# Designing an antibody Fv against ChaB

The target is the bacterial cation transport regulator ChaB: MAFQSVDHLPQDAKELPEGAQQIFMTAFNSAESDGLSESGAMQVAWSSVTAEYERSESGEWKHKPDAKADRGPLGSMQSS

The starting Fv, numbered sequentially along each chain: VH: EVQLVQSGAEVKKPGASVKVSCKASGYTLRGSVIHWVRQAPGQGLEWIGYIIPKYGLTTYRRKFQGRVTMTADTSTSTVYMELSSLRSEDTAVYYCARERRGGDHFAYWGQGTLVTVSS VL: DVQVTQSPSSLSASVGDRVTITCRSSQSIKNLKGNDLLSWYLHKPGKAPQLLIYEASNRASGVPDRFSGSGSGTDFTLTISSLQPEDFATYYCQQLSNSTFTFGQGTKVEIK

Here is the predicted structure of the unmutated complex.
């Protein structure tokens, strides 16, 4: 059913920064618990990641610029 | 148990758009993935794309990207597929289908909607 | 995209015959759990497709036991052990991996 740890994530998700890996796993597991198929849960997980992270032209993942001066529940975001 | 009921047949001219509805009964759209599949006369089944109604997330087969839009109204348990810039080769029966809970397979199918595109 | 190819395109058989239809994918279609994401459908004109087999070998609810699926990896088979008059139809395999949902070309089964 669910991923037990970030070490079990798919290979392309393992390339994510640690914070993004956690977002991916949490969103995937929640969507599968909701009854979504693996493909649907995968799309939800990636959508959750790309809401906060972006892939640069070099292929590096980094946090999106913060549109607000203060970030809500994730107040430890490092890039903007 | 699960029923998917589609809107009625449509006749359209080339260049127009069509919007087909698919209403789920017997359950909510929460936790569902709704696919659209078509079959043109004399042809096989062709997957178009899907929508995840809870999240409003869509995926379209590349062939249809730019011409298809899928939406959902969770308050009425209805999903829609709109296909624009219609051509004669878009004449087909259009089906909605729902994945079984916890699976990827299309366990539940609507009755189909014939869309005819002619001058 | 993962491509799937059915064989044969059509066949003729008599009631009571054993019928075998093959489906080959261009690459492995396993999900994260290791299950082969291959489905088989029966489709008759004027009706919605009917799911027969999912995950290569599991019979859908209400499907007679004369229908069976087998195979793994890239090579899959649908078998009808004893063809009945109601089984003349077109059969489709479908792969469901990698967020793509590709149908085979179809196999028309005609009763002699």
């Amino acid at each position: 059913m669910a991923f037990q740890s970030v070490d079990h994530l798919p290979q392309d998700a393992k390339e994510l920064p640690e914070g993004a890996q956690q977002i991916f796993m949490t969103a995937f597991n929640s969507a599968e618990s909701d009854g979504l198929s693996e493909s649907g849960a995968m799309q939800v997980a990636w959508s959750s990641v790309t809401a906060e992270y972006e892939r640069s032209e070099s292929g590096e993942w980094k946090h999106k610029p913060d549109a607000k001066a203060d970030r809500g529940p994730l107040g430890s975001m490092q890039s903007s | 148990e699960v029923q998917l009921v589609q809107s009625g047949a449509e006749v359209k001219k080339p260049g127009a758009s069509v919007k087909v509805s698919c209403k789920a009964s017997g359950y909510t759209l929460r936790g569902s993935v709704i696919h659209w599949v078509r079959q043109a006369p004399g042809q096989g089944l062709e997957w178009i794309g899907y929508i995840i109604p809870k999240y409003g997330l869509t995926t379209y087969r590349r062939k249809f990207q730019g011409r298809v839009t899928m939406t959902a109204d969770t308050s009425t348990s209805t999903v829609y597929m709109e296909l624009s810039s219609l051509r004669s080769e878009d004449t087909a029966v259009y089906y909605c289908a729902r994945e079984r809970r916890g699976g990827d397979h299309f366990a539940y199918w609507g009755q189909g909607t014939l869309v005819t595109v002619s001058s | 995209d993962v491509q799937v190819t059915q064989s044969p395109s059509s066949l003729s058989a008599s009631v009571g015959d054993r019928v075998t239809i093959t489906c080959r994918s261009s690459q492995s279609i396993k999900n994260l759990k290791g299950n082969d994401l291959l489905s088989w459908y029966l489709h008759k004109p004027g009706k919605a497709p009917q799911l027969l087999i999912y995950e290569a070998s599991n019979r859908a609810s209400g499907v007679p036991d004369r229908f069976s699926g087998s195979g793994s990896g890239t090579d899959f088979t649908l078998t009808i052990s004893s063809l009945q008059p109601e089984d003349f139809a077109t059969y489709y395999c479908q792969q469901l991996s990698n967020s793509t949902f590709t149908f085979g070309q179809g196999t028309k089964v005609e009763i002699k």

All structures and binding effects described here are predicted rather than measured.

## Serine in place of heavy-chain Arg101, glycine in place of light-chain Lys33

What does trimming these basic side chains from CDR-H3 and CDR-L1 do?

The mutant comes out behind in the prediction. Arg101 hydrogen-bonds to the target's Asp34 backbone and rests against Gly35, while Lys33 meets target Met1. Their short replacements only graze the target, so either loss could matter.

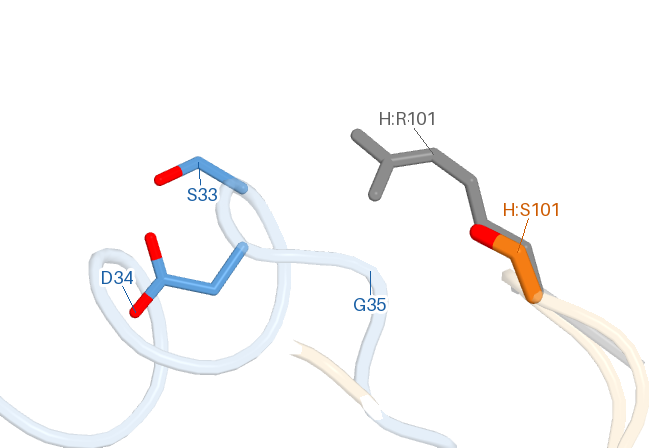
Serine (orange) in place of heavy-chain Arg101 (gray), with target Ser33, Asp34 and Gly35 (blue). Dashes in these pictures mark polar contacts in a single prediction; the discussion ignores those that don't recur across predictions.

## Lysine in place of heavy-chain Gly102, glutamate in place of Gly103

How do charged side chains fare at these CDR-H3 glycines?

The pair is computed to be favorable, and this mutant becomes the template for further changes. Lys102 keeps the backbone hydrogen bond to target Gly35 and adds packing there; Glu103 only brushes target Ser37. Heavy-chain Asp104 gains hydrogen bonds to target Ser39, perhaps because the loop is steadier.

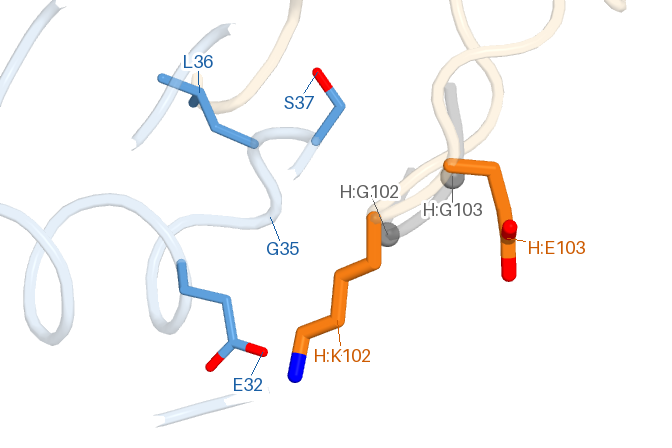
Heavy-chain Lys102 and Glu103 with target Glu32, Gly35 and Ser37.

## Tyrosine in place of heavy-chain Leu57, glutamine in place of Arg101, histidine in place of Asp104

What follows from altering CDR-H2 and CDR-H3 together?

The mutant is far inferior by the score, and its pose cannot be reliably modelled. In the template, Leu57 lies against target Gln43, Val44 and Ser47, Arg101 meets target Gly35, and Asp104 bonds to target Ser37 and Ser39. Disturbing any of these could be responsible.

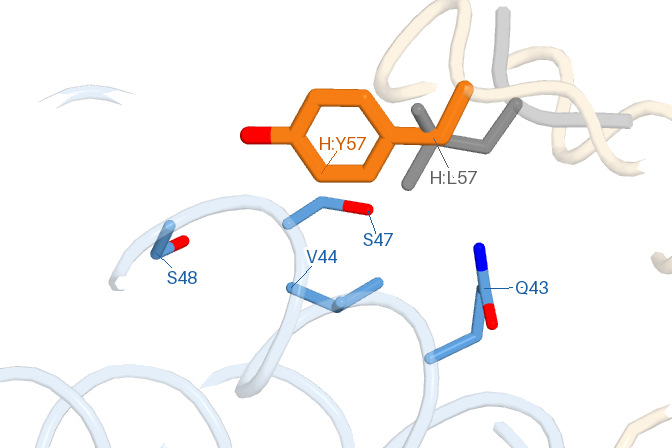
Heavy-chain Tyr57 with target Gln43, Val44 and Ser47.

## Histidine in place of heavy-chain Gly31, tyrosine in place of Ile52, valine in place of Tyr55

Does redistributing bulk across CDR-H1 and CDR-H2 help or hurt?

This mutant falls far behind in the prediction. Tyr52 takes over Tyr55's contacts with target Asp34, Leu36 and Val44, while Val55 and His31 contribute little. The pose shifts, possibly to accommodate the new ring, and heavy-chain Leu57, Thr58 and Thr59 lose their hold on target Gln43.

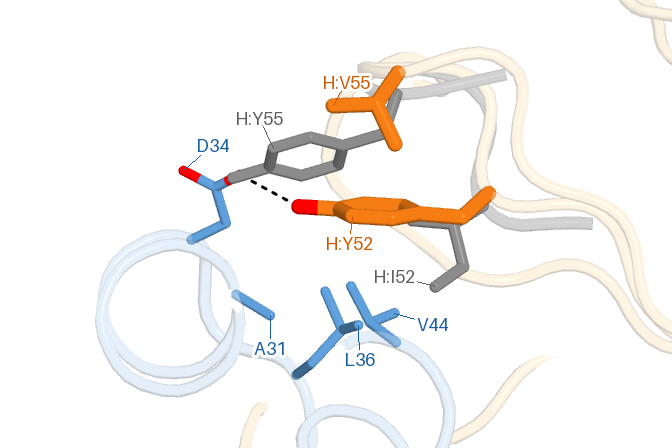
Heavy-chain Tyr52 and Val55 with target Asp34, Leu36 and Val44, the old binder overlaid on the new pose.

## Serine in place of heavy-chain Arg30, aspartate in place of Glu103, asparagine in place of Asp104

What comes of these polar swaps in CDR-H1 and CDR-H3?

They are computed to be unfavorable. Positions 30 and 103 make little contact before or after. Asn104 still bonds to target Ser37 and Ser39 but loses the Ser37 packing and Ser39 backbone bond, suggesting that a carboxylate is the better acceptor here.

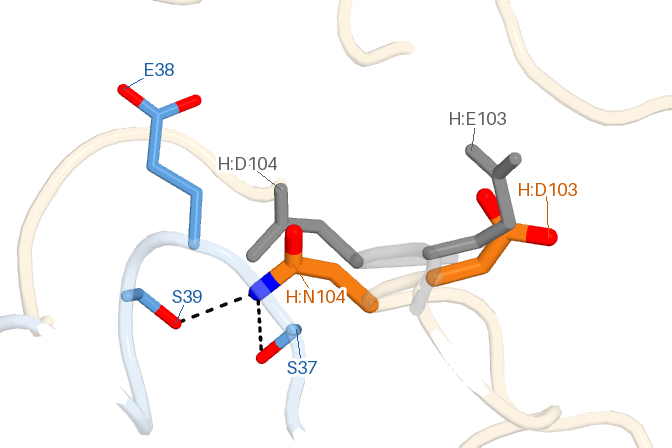
Heavy-chain Asn104 and Asp103 with target Ser37, Glu38 and Ser39.

## Asparagine in place of heavy-chain Tyr50, histidine in place of light-chain Leu32, aspartate in place of light-chain Ser99

How does added polarity in CDR-H2, CDR-L1 and CDR-L3 fare?

The prediction is about level, so the template stays. Asn50 preserves a hydrogen bond to target Gln43, which Asp99 merely skims. His32 keeps target Phe3 and Glu38 but releases Pro10. Elsewhere, heavy-chain gains at target Ala31 and Glu38 may offset a lost bond to Gln43.

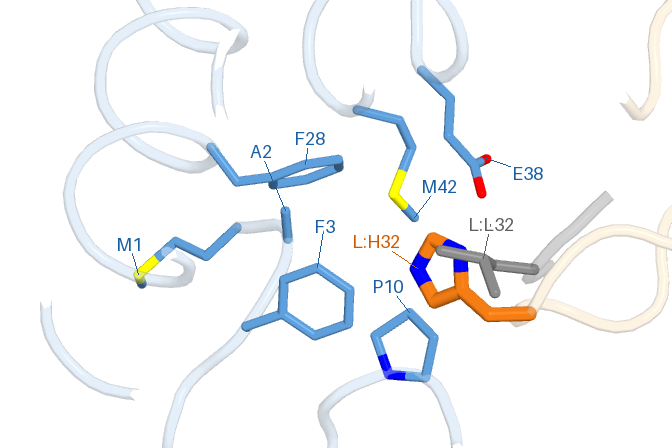
Light-chain His32 with target Phe3, Pro10 and Glu38.

## Isoleucine in place of heavy-chain Val33, threonine in place of light-chain Ser99

What does one extra carbon each in CDR-H1 and CDR-L3 do?

The mutant roughly ties by the score and is set aside. Ile33 now reaches target Leu36 and Thr99 presses against target Gln43, but heavy-chain Ile52 loses its own packing there, which may cancel the gain.

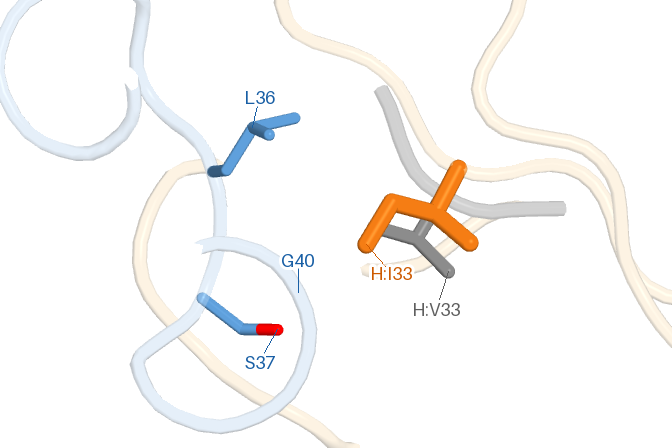
Heavy-chain Ile33 with target Leu36, Ser37 and Gly40.

## Tryptophan in place of heavy-chain Tyr50, histidine in place of light-chain Asn31

Do larger side chains in CDR-H2 and CDR-L1 make a difference?

They are computed to be about neutral, and the template stands. Trp50 covers target Gly40 and Gln43, and His31 meets target Glu38. However, the hydrogen bonds from heavy-chain Tyr50 and Thr58 to target Gln43 disappear, apparently an even trade.

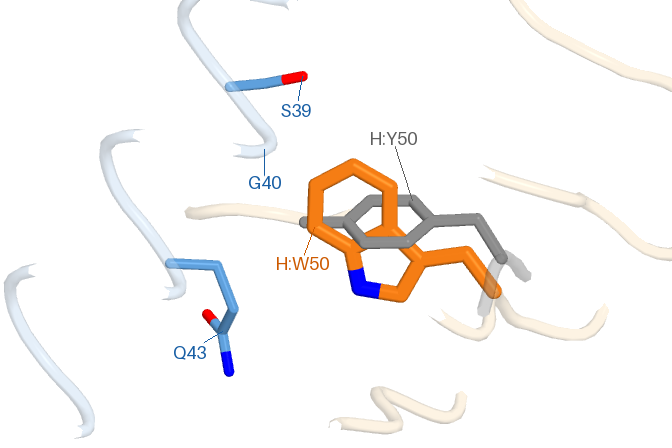
Heavy-chain Trp50 with target Ser39, Gly40 and Gln43.

## Isoleucine in place of heavy-chain Val33, asparagine in place of light-chain Ser99, tryptophan in place of light-chain Phe101

How does Ile33 fare with different CDR-L3 partners?

This combination comes out ahead in the prediction and becomes the template. Ile33 again meets target Leu36, Asn99 hydrogen-bonds to target Gln43, and the larger Trp101 ring reaches target Ser39. Since Ile33 with Thr99 only ties, the light-chain changes probably contribute, though neither is isolated.

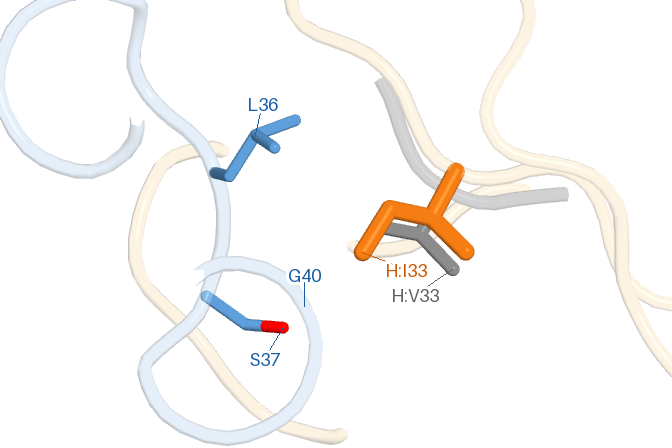
Heavy-chain Ile33 with target Leu36, Ser37 and Gly40.

## Leucine in place of heavy-chain Tyr50, valine in place of light-chain Leu96

What happens when these CDR-H2 and CDR-L3 side chains shrink?

The score hardly moves, and the template is kept. Before and after, position 50 only grazes target Gln43, and position 96 target Ser39, so there seems little to lose.

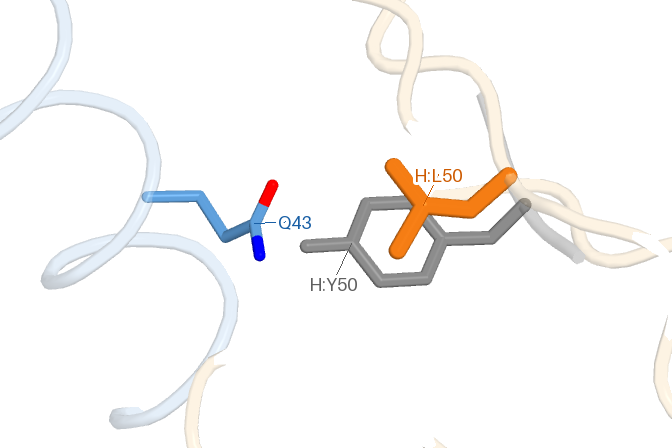
Heavy-chain Leu50 with target Gln43.

## Glycine in place of heavy-chain Lys102, aspartate in place of light-chain Asn99, phenylalanine in place of light-chain Trp101

What do two reversions and an acid in CDR-L3 yield?

The result is inferior by the score. Gly102 retains the backbone bond to target Gly35 but lacks the packing and the salt bridge to target Glu32 that Lys102 makes in this template. The light chain also loses its bond to target Gln43 and its packing against Ser39.

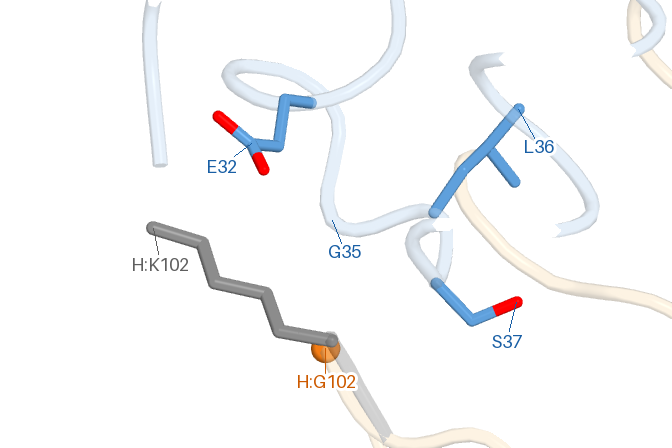
Heavy-chain Gly102 with target Glu32 and Gly35.

## Serine in place of heavy-chain Lys102, tyrosine in place of light-chain Leu32, arginine in place of light-chain Asn99

How does less bulk in CDR-H3 combine with more in the light chain?

The changes are computed to be strongly unfavorable. Ser102 forfeits the salt bridge to target Glu32. Tyr32 and Arg99 make packing contacts, but the hydrogen bonds from these positions to target Glu38 and Gln43 vanish. Target Glu38 gains a bond from light-chain Asn31 yet sits near heavy-chain Asp104, where like charges may repel.

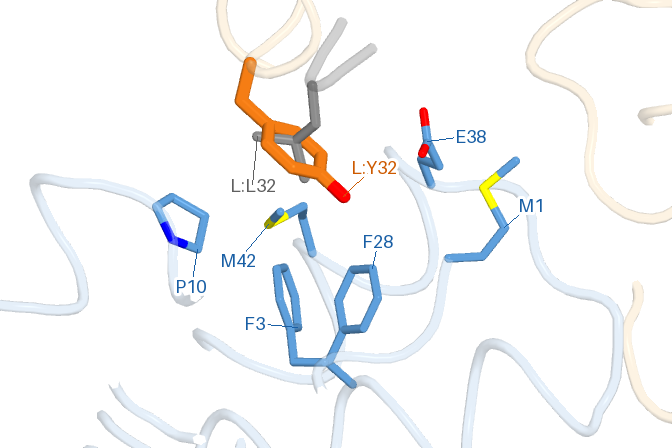
Light-chain Tyr32 with target Phe3, Pro10, Glu38 and Met42, the old binder overlaid on the new pose.

## Valine in place of heavy-chain Ile33, glycine in place of heavy-chain Lys102, phenylalanine in place of light-chain Trp101

What if these positions revert while light-chain Asn99 stays?

The mutant lands behind in the prediction. Packing against target Leu36, Gly35 and Ser39 fades, and the Glu32 salt bridge goes, presumably because the smaller residues cannot reach. No single reversion can be blamed.

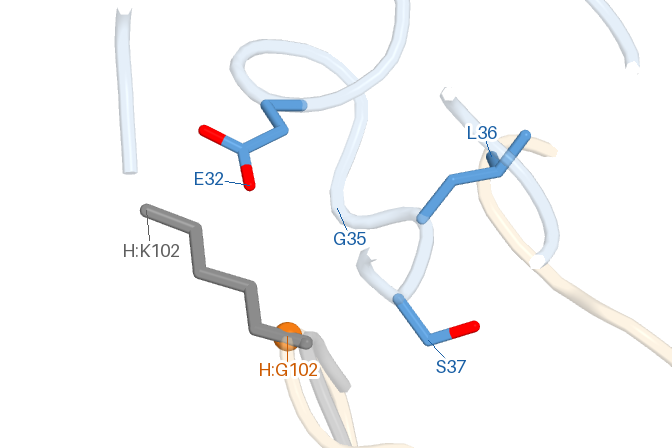
Heavy-chain Gly102 with target Glu32, Gly35 and Leu36.

## Alanine in place of heavy-chain Ser32, histidine in place of heavy-chain Lys54, alanine in place of light-chain Ile29

Where do these CDR-H1, CDR-H2 and CDR-L1 changes lead?

The mutant is superior by the score and becomes the template. Neither alanine holds a steady target contact, and His54 gives up a salt bridge to target Asp34. Heavy-chain Arg30 now meets that aspartate, and heavy-chain Tyr55 gains target Ala31. The benefit may be indirect, as the changed residues' own contacts do not explain it.

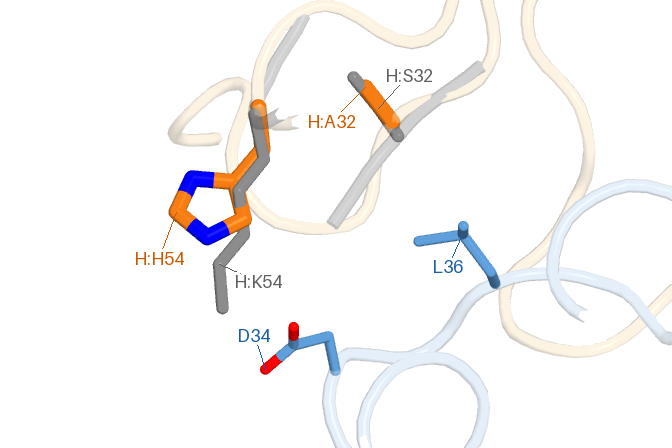
Heavy-chain His54 and Ala32 with target Asp34 and Leu36.

## Leucine in place of heavy-chain Tyr55, arginine in place of Lys102

How do another hydrophobic residue in CDR-H2 and another base in CDR-H3 compare?

They come out far behind in the prediction. Leu55 keeps only target Val44, losing tyrosine's packing against Ala31 and Leu36 and its bond to Asp34. Arg102 still contacts target Gly35 but, despite its charge, forms no salt bridge to Glu32. Shape and reach seem to matter, though the two effects cannot be separated.

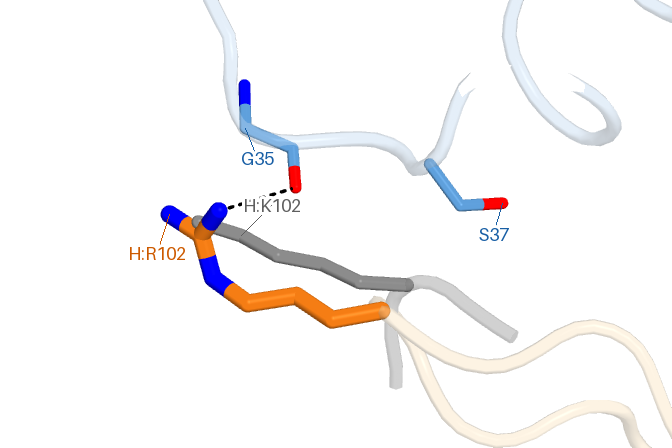
Heavy-chain Arg102 with target Gly35 and Ser37, the old binder overlaid on the new pose.

## What ChaB wants from a binder

The best design, far ahead of the start in the prediction, carries heavy-chain Ala32, Ile33, His54, Lys102 and Glu103 with light-chain Ala29, Asn99 and Trp101: VH: EVQLVQSGAEVKKPGASVKVSCKASGYTLRGAIIHWVRQAPGQGLEWIGYIIPHYGLTTYRRKFQGRVTMTADTSTSTVYMELSSLRSEDTAVYYCARERRKEDHFAYWGQGTLVTVSS VL: DVQVTQSPSSLSASVGDRVTITCRSSQSAKNLKGNDLLSWYLHKPGKAPQLLIYEASNRASGVPDRFSGSGSGTDFTLTISSLQPEDFATYYCQQLSNNTWTFGQGTKVEIK

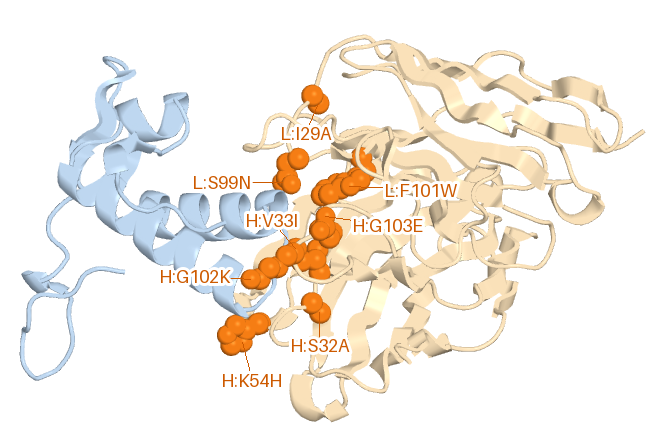
The final complex, with the target pale blue, the binder pale orange and changed side chains as orange spheres.

In the heavy chain, the predictions favor hydrophobic Ile33, Ile52 and Leu57 around target Leu36 and Val44, with Tyr55 supplying both a ring and a hydrogen bond. Basic Arg30 and Lys102 pair with target Asp34 and Glu32, and Arg101 reaches the target backbone. Acidic Glu99 and Asp104 bond to target Ser37, the latter also to Ser39.

In the light chain, they favor hydrophobic Leu32 against target Phe3, Glu38 and Met42, and an amide at position 99, which joins heavy-chain Thr59 in bonding to target Gln43.

Heavy-chain position 50 appears tolerant. Judging from combined changes, the predictions disfavor shortening heavy-chain Arg101 or Lys102, neutralizing Asp104, removing the Tyr55 ring, or adding rings at heavy-chain positions 52 and 57.